Student: The target is an ESX-1 secretion-associated protein from Micromonospora: MVSEFSMNTGKLGELASEMSGTAESLRSGVLPTIEYLRLPSGAAPAFDAGFSAAYDEMHETTTQAVSALAAALGEVAQGLGRVVQHYQTMEQRHGQSFDTALD
The starting minibinder is: LSKKYEKKILIIFKVQLVIEELGLSDDDRDEVIKIALEALKEVDDDDDVDVDDVIKYLEKKGGDNDDIKELIKKLKN

The two are predicted to dock like this:
């Protein structure tokens, strides 16, 4: 029981860390790369106004989708972190109860 | 979002990502982008557009530009 409980809590902690790392990678790596994909200001005369507007809309939609994904992963990672903390607190209280009984 | 332009826009995204991989100076990068977008202007907006169409026009527009040759090489792989 103790080994199985501790292993399950450890896996949740690893998942929370991975999700937090993915969220950071989206914010610090992917979003700056997407910013690079803006239509350069010197390119607008090469395309009609309808194309330029569609390009900008698709770029903004892509940016918003990635930003929303990063935020969602961050929220889930924080929630998982609170679950792990809760079980770690329960494990600590269980150990303290045993110590008290030995006294 | 207009579906008419969607495929061409995604190809432009891909081309710009490959140009960024070239690691060029700001001036050389701007020149390569200008040539690439002029080639992409001539590519049709329809559903059949792909990277091979873009490569064809880059070979026509790029002439002897070494950075365009490297862009084409990376687009083929």
């Amino acid at each position: 029981m103790v080994s199985e409980f501790s292993m399950n809590t450890g896996k949740l902690g690893e998942l929370a860390s991975e999700m937090s790392g993915t969220a950071e990678s989206l914010r610090s790596g992917v979003l700056p790369t997407i910013e690079y994909l803006r239509l350069p200001s010197g390119a607008a005369p090469a395309f009609d106004a309808g194309f330029s507007a569609a390009y900008d809309e698709m770029h903004e939609t892509t940016t918003q989708a990635v930003s929303a994904l990063a935020a969602a992963l961050g929220e889930v990672a924080q929630g998982l972190g609170r679950v792990v903390q809760h079980y770690q607190t329960m494990e600590q209280r269980h150990g303290q109860s045993f110590d008290t009984a030995l006294d | 979002l207009s579906k008419k332009y969607e495929k061409k826009i995604l190809i432009i995204f891909k081309v710009q990502l490959v140009i960024e991989e070239l690691g060029l100076s700001d001036d050389d990068r701007d020149e390569v982008i200008k040539i690439a977008l002029e080639a992409l202007k001539e590519v049709d907006d329809d559903d059949d557009v792909d990277v091979d169409d873009v490569i064809k026009y880059l070979e026509k527009k790029g002439g002897d530009n070494d950075d365009i040759k490297e862009l084409i090489k990376k687009l083929k792989n």
All structures and binding outcomes here are predictions, and none has been checked by experiment.

The first round changes the binder from L to I at position 1 and R to W at position 29. L1 rests against the target's E57 and M58, while R29 grazes its Y36. Is that a predicted gain, a loss, or neutral for binding?

Tutor: A large loss. No reliable bound arrangement emerges, and either replacement could be responsible. The starting design remains the template, the best design so far, on which each round builds.

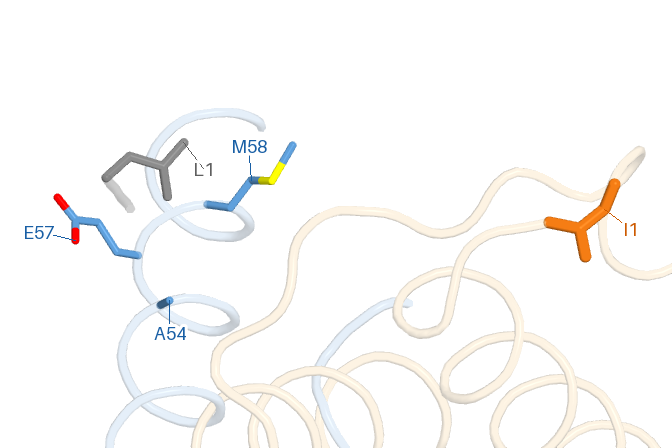
L to I at binder position 1 near A54, E57 and M58, with the old side chain gray, the new one orange and target residues blue. These views use one predicted model apiece and draw its polar contacts as dashes; the text goes by what most predictions agree on, which may be fewer bonds.

Student: Is predicted binding gained or reduced with L to K at position 1 and R to L at position 29?

Tutor: Greatly reduced, again without a dependable pose. One site gains a charge and the other loses one, and their effects can't be separated.

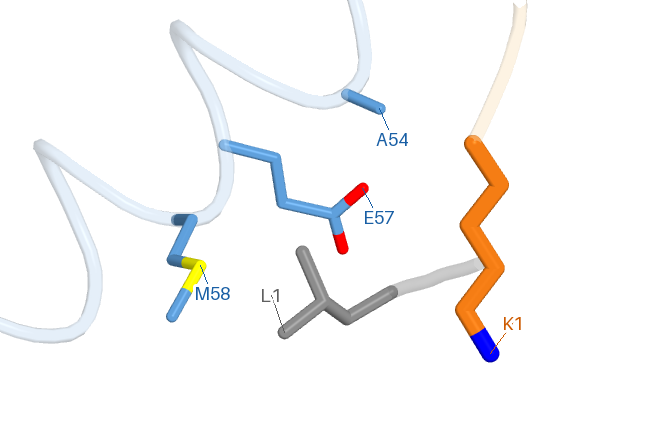
L to K at position 1, near the target's A54, E57 and M58.

Student: Next come L to R at position 1 and L to G at position 17, where the first helix touches the target's L37. Do they compromise predicted recognition?

Tutor: No, it is about the same, so the template stays. R1 makes no consistent contact and G17 only brushes the target's L37, suggesting that neither leucine is essential.

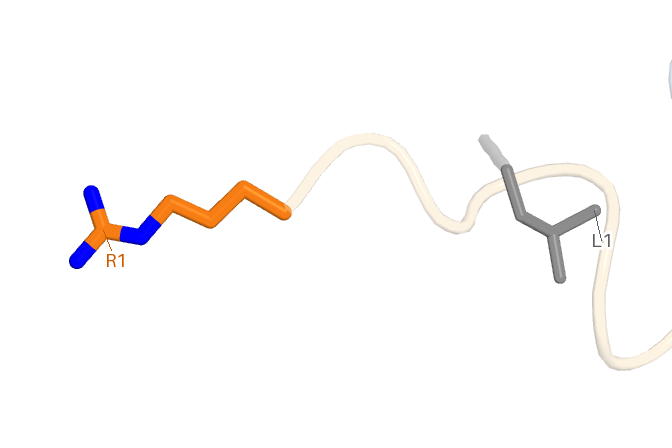
L to R at position 1, with no target residue close enough to draw.

Student: Binder E20, like R29, lies by the target's Y36. Is the target expected to be bound less tightly after E to D at position 20 and R to K at position 29?

Tutor: No, about equally tightly. Both new residues lie against Y36, while binder L1 loses the target's M58. Preserving both charges probably makes these mild replacements. Neither is kept.

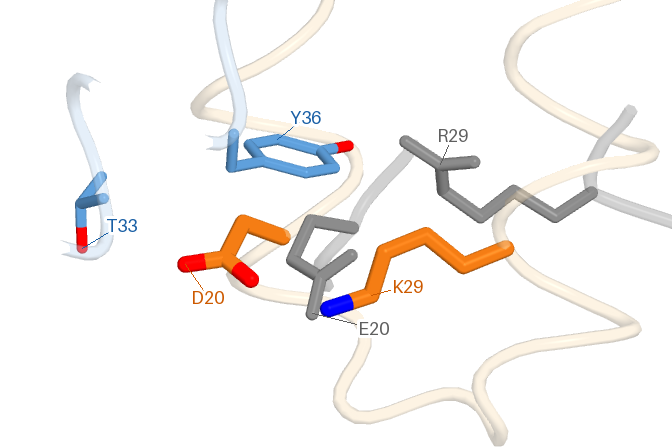
E to D at position 20 and R to K at position 29, with the target's T33 and Y36.

Student: In the first helix, I9 nestles among the target's F51, A54, Y55 and M58, and L10 touches M58. How would you label predicted binding with I to E at position 9 and L to I at position 10?

Tutor: A large loss, with no credible docking. Burying a charge in that greasy patch is probably costly, although I10 may contribute.

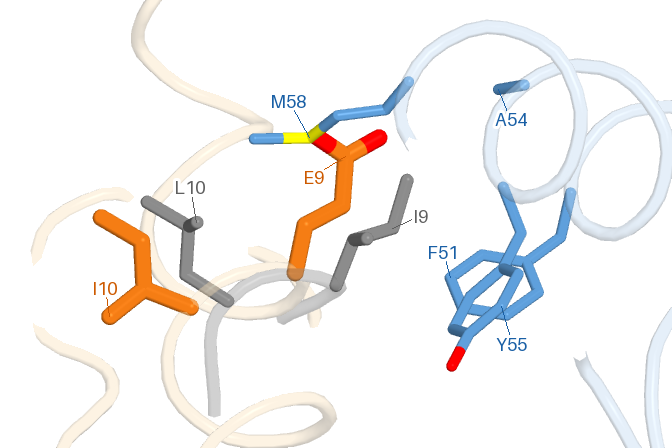
I to E at position 9 and L to I at position 10, by the target's F51, A54, Y55 and M58.

Student: At the same sites, is modelled binding gained or reduced with I to H at position 9 and L to P at position 10?

Tutor: Sharply reduced, and the binder's placement is uncertain. Histidine brings a polar ring to the patch and proline tends to break helices, so either might do it.

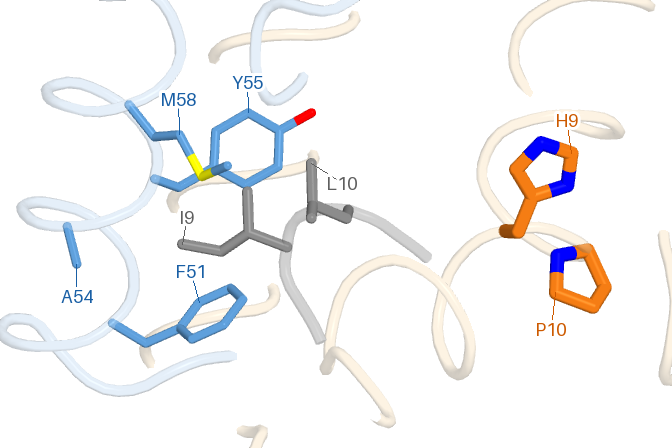
I to H at position 9 and L to P at position 10, by the target's F51, A54, Y55 and M58.

Student: Binder I12 meets the target's F51 and Y55. Does I to L at position 12, with R to F at position 29 beside the target's Y36, compromise predicted recognition?

Tutor: Yes, severely, leaving no trustworthy pose. Every hydrophobic replacement of R29 has accompanied a collapse, whereas lysine was tolerated. That hints at a need for a long, charged side chain, but none came alone.

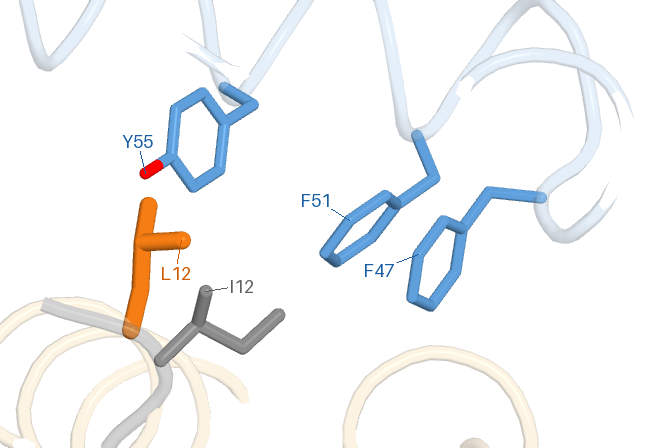
I to L at position 12, near the target's F47, F51 and Y55.

Student: The binder's own L37, in its second helix, touches the target's P40. Is the target predicted to be bound less tightly after L to N at position 37 and L to A at position 1, beside the target's E57 and M58?

Tutor: Yes, far less tightly. The complex is too uncertain to supply contacts that explain why.

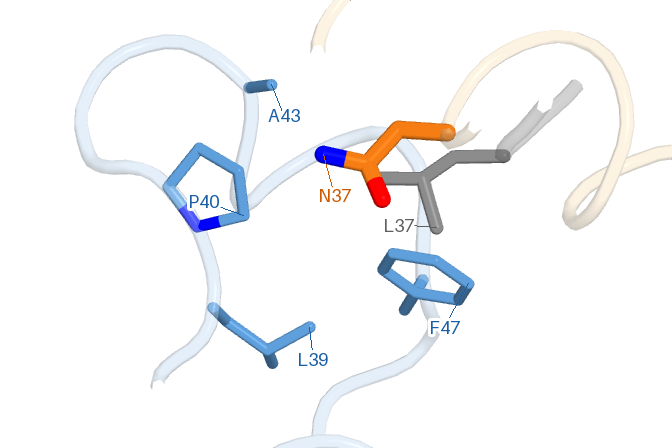
L to N at binder position 37, with the target's L39, P40, A43 and F47.

Student: Binder Y5 covers the target's G50, F51 and A54, next to the patch around binder I9. Are Y to K at position 5 and I to S at position 9 a predicted gain, a loss, or neutral?

Tutor: A large loss, without a convincing binding mode. Together they probably strip away too much nonpolar surface opposite F51 and A54.

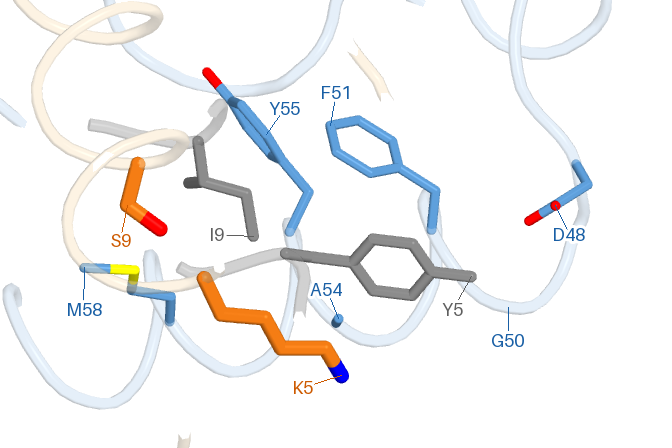
Y to K at position 5 and I to S at position 9, with the target's D48, G50, F51, A54, Y55 and M58.

Student: Is predicted binding gained or reduced with only L to M at position 1, by the target's E57 and M58?

Tutor: Gained, by a wide margin, and this becomes the template. M1 touches the target's A54 and M58. Farther away, binder Q16 and R29 gain hydrogen bonds to the target backbone at R38 and Y36, respectively, and binder I19 reaches Y36. Binder K8 and I12 leave the target's F51, and K41 leaves its A46. Flexible methionine may let the whole binder settle differently, since its own contacts hardly explain so much.

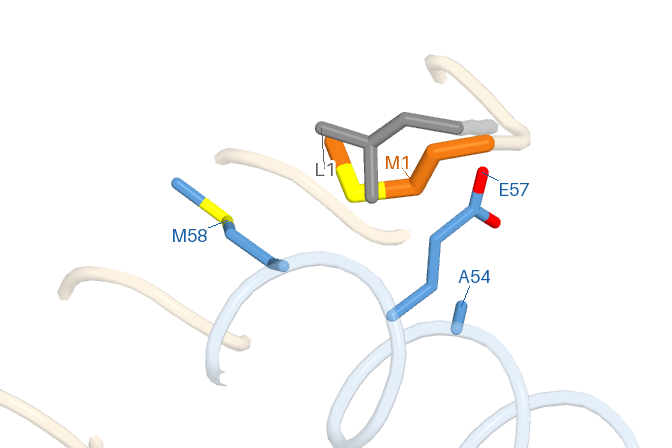
L to M at position 1, with the target's A54, E57 and M58.

Student: Binder F13 touches the target's L37, Y55, M58 and H59, and binder L37 now meets A43, A46, F47 and F51. Do F to L at position 13 and L to F at position 37 compromise predicted recognition?

Tutor: Yes, badly. L13 misses the target's H59, and F37 shifts to its L39, P40 and F47. Binder E6 and L10 lose the target's M58, and Q16 loses its bond to R38. Too little bulk at 13 or too much at 37 could be the cause.

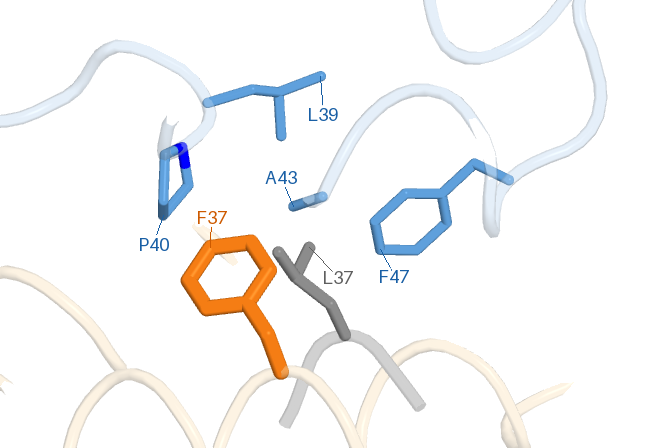
L to F at binder position 37, with the target's L39, P40, A43 and F47.

Student: Binder Q16 hydrogen-bonds to the target's Y55 and the backbone of its L37 and R38. Is the target expected to be bound less tightly after Q to L at position 16?

Tutor: Yes, less tightly. Leucine still touches the target's L37 but cannot make those bonds, and binder I19 and R29 lose the target's Y36. Regained packing on its F51 and P40 apparently doesn't compensate for the missing amide.

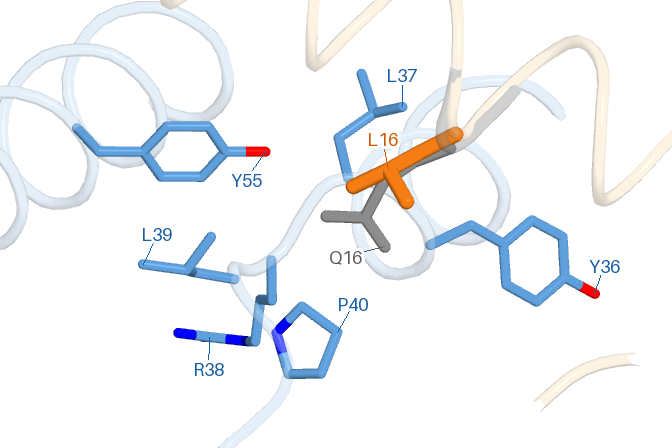
Q to L at position 16, with the target's Y36 through P40 and Y55.

Student: How would you label predicted binding with just I to F at position 9, amid the target's F51, A54, Y55 and M58?

Tutor: A large loss, with no well-defined complex. Phenylalanine is hydrophobic too, so this site probably demands isoleucine's compact shape as well as its chemistry.

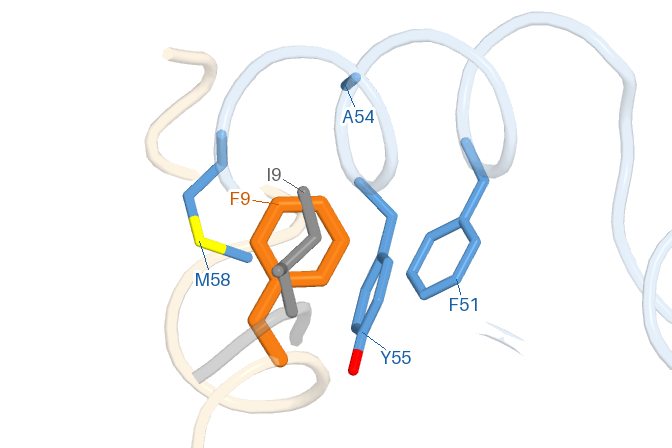
I to F at position 9, with the target's F51, A54, Y55 and M58.

Student: Binder F13 still faces the target's L37, Y55, M58 and H59, and E20 touches its T33 and Y36. Is modelled binding gained or reduced with F to W at position 13 and E to K at position 20?

Tutor: Gained, and both enter the template. W13 keeps those partners, reaches the target's T62 and hydrogen-bonds to its Y55. K20 retains only Y36, which binder I19 loses. The larger ring with its NH donor is a plausible reason, though the charge reversal may share the credit.

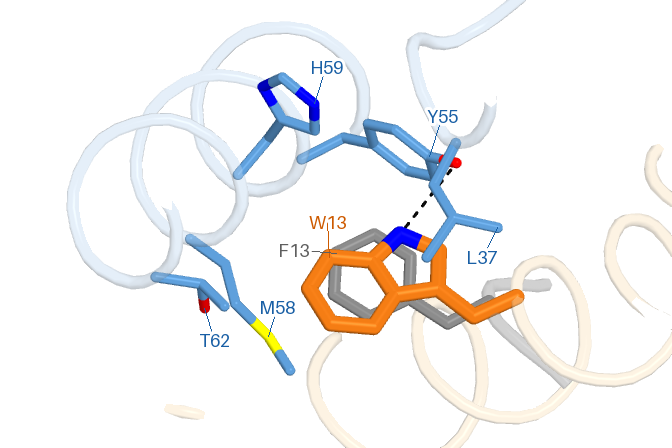
F to W at position 13, with the target's L37, Y55, M58, H59 and T62.

Student: Binder I33, in the second helix, rests on the target's P40 and A43. Does I to V at position 33 compromise predicted recognition?

Tutor: No, it is essentially unaffected. Valine keeps both contacts, though binder Q16 loses its bond to the target's R38. A slightly smaller branched residue seems sufficient, but the template keeps I33.

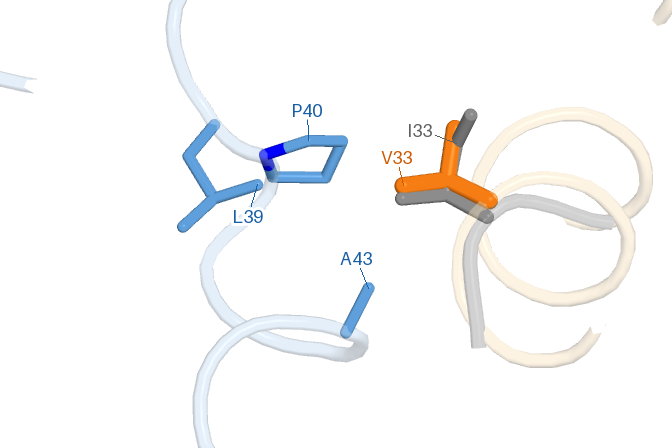
I to V at position 33, with the target's L39, P40 and A43.

Student: Binder D30 touches the target's G42, and binder L37 its A43, A46, F47 and F51. Is the target predicted to be bound less tightly after D to V at position 30 and L to G at position 37?

Tutor: No, more tightly, and both are kept. V30 covers the target's G42 and A43, while G37 only skims A46 and F47. Binder I12 and I33 now reach F47, and K8 regains F51, although K41 loses F47 and Y5 loses a hydrogen bond to the target's D48. Valine may suit that nonpolar surface, and glycine may make room around F47, but neither is tested alone.

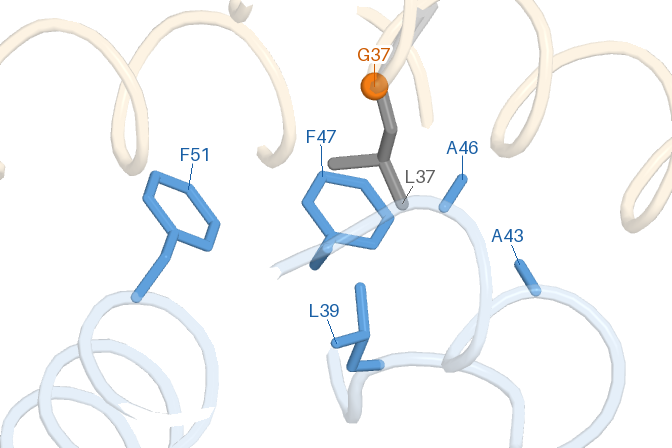
L to G at binder position 37, with the target's L39, A43, A46, F47 and F51.

Student: Which design is best overall?

Tutor: This last one, carrying M1, W13, K20, V30 and G37. Its modelled interface is confident, and it is predicted to bind far better than the start: MSKKYEKKILIIWKVQLVIKELGLSDDDRVEVIKIAGEALKEVDDDDDVDVDDVIKYLEKKGGDNDDIKELIKKLKN

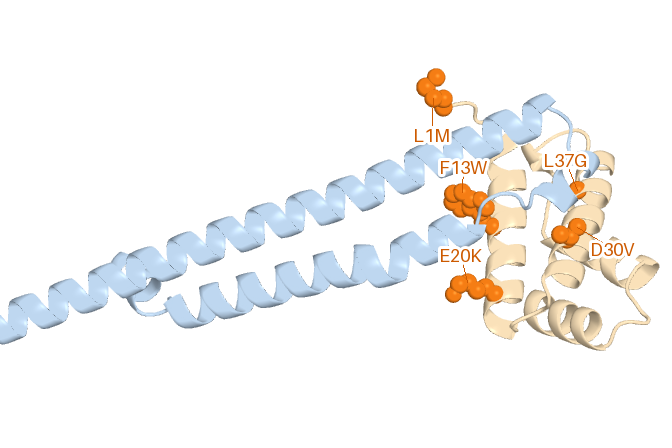
The final complex, with the target pale blue, the binder pale orange and side chains that differ from the start as orange spheres.

Student: So what does this target want from a binder?

Tutor: The predictions favor a first helix that covers the target's F51, A54, Y55 and M58 with hydrophobic side chains from Y5, I9 and I12. They also favor a large aromatic at binder position 13 and glutamine at 16, which bonds to the target's Y55 and loop backbone. Methionine at position 1 gives a large predicted gain, though it has no steady contact in the final model.

In the binder's second helix, they favor R29 bonding to the target backbone at Y36 and R38, branched nonpolar residues at 30 and 33 over its P40, G42 and A43, and little bulk at 37. They argue against phenylalanine at 9 and leucine at 16. With less certainty, because these replacements came in pairs, they also disfavor polar residues at 9, hydrophobic ones at 29, and asparagine or phenylalanine at 37.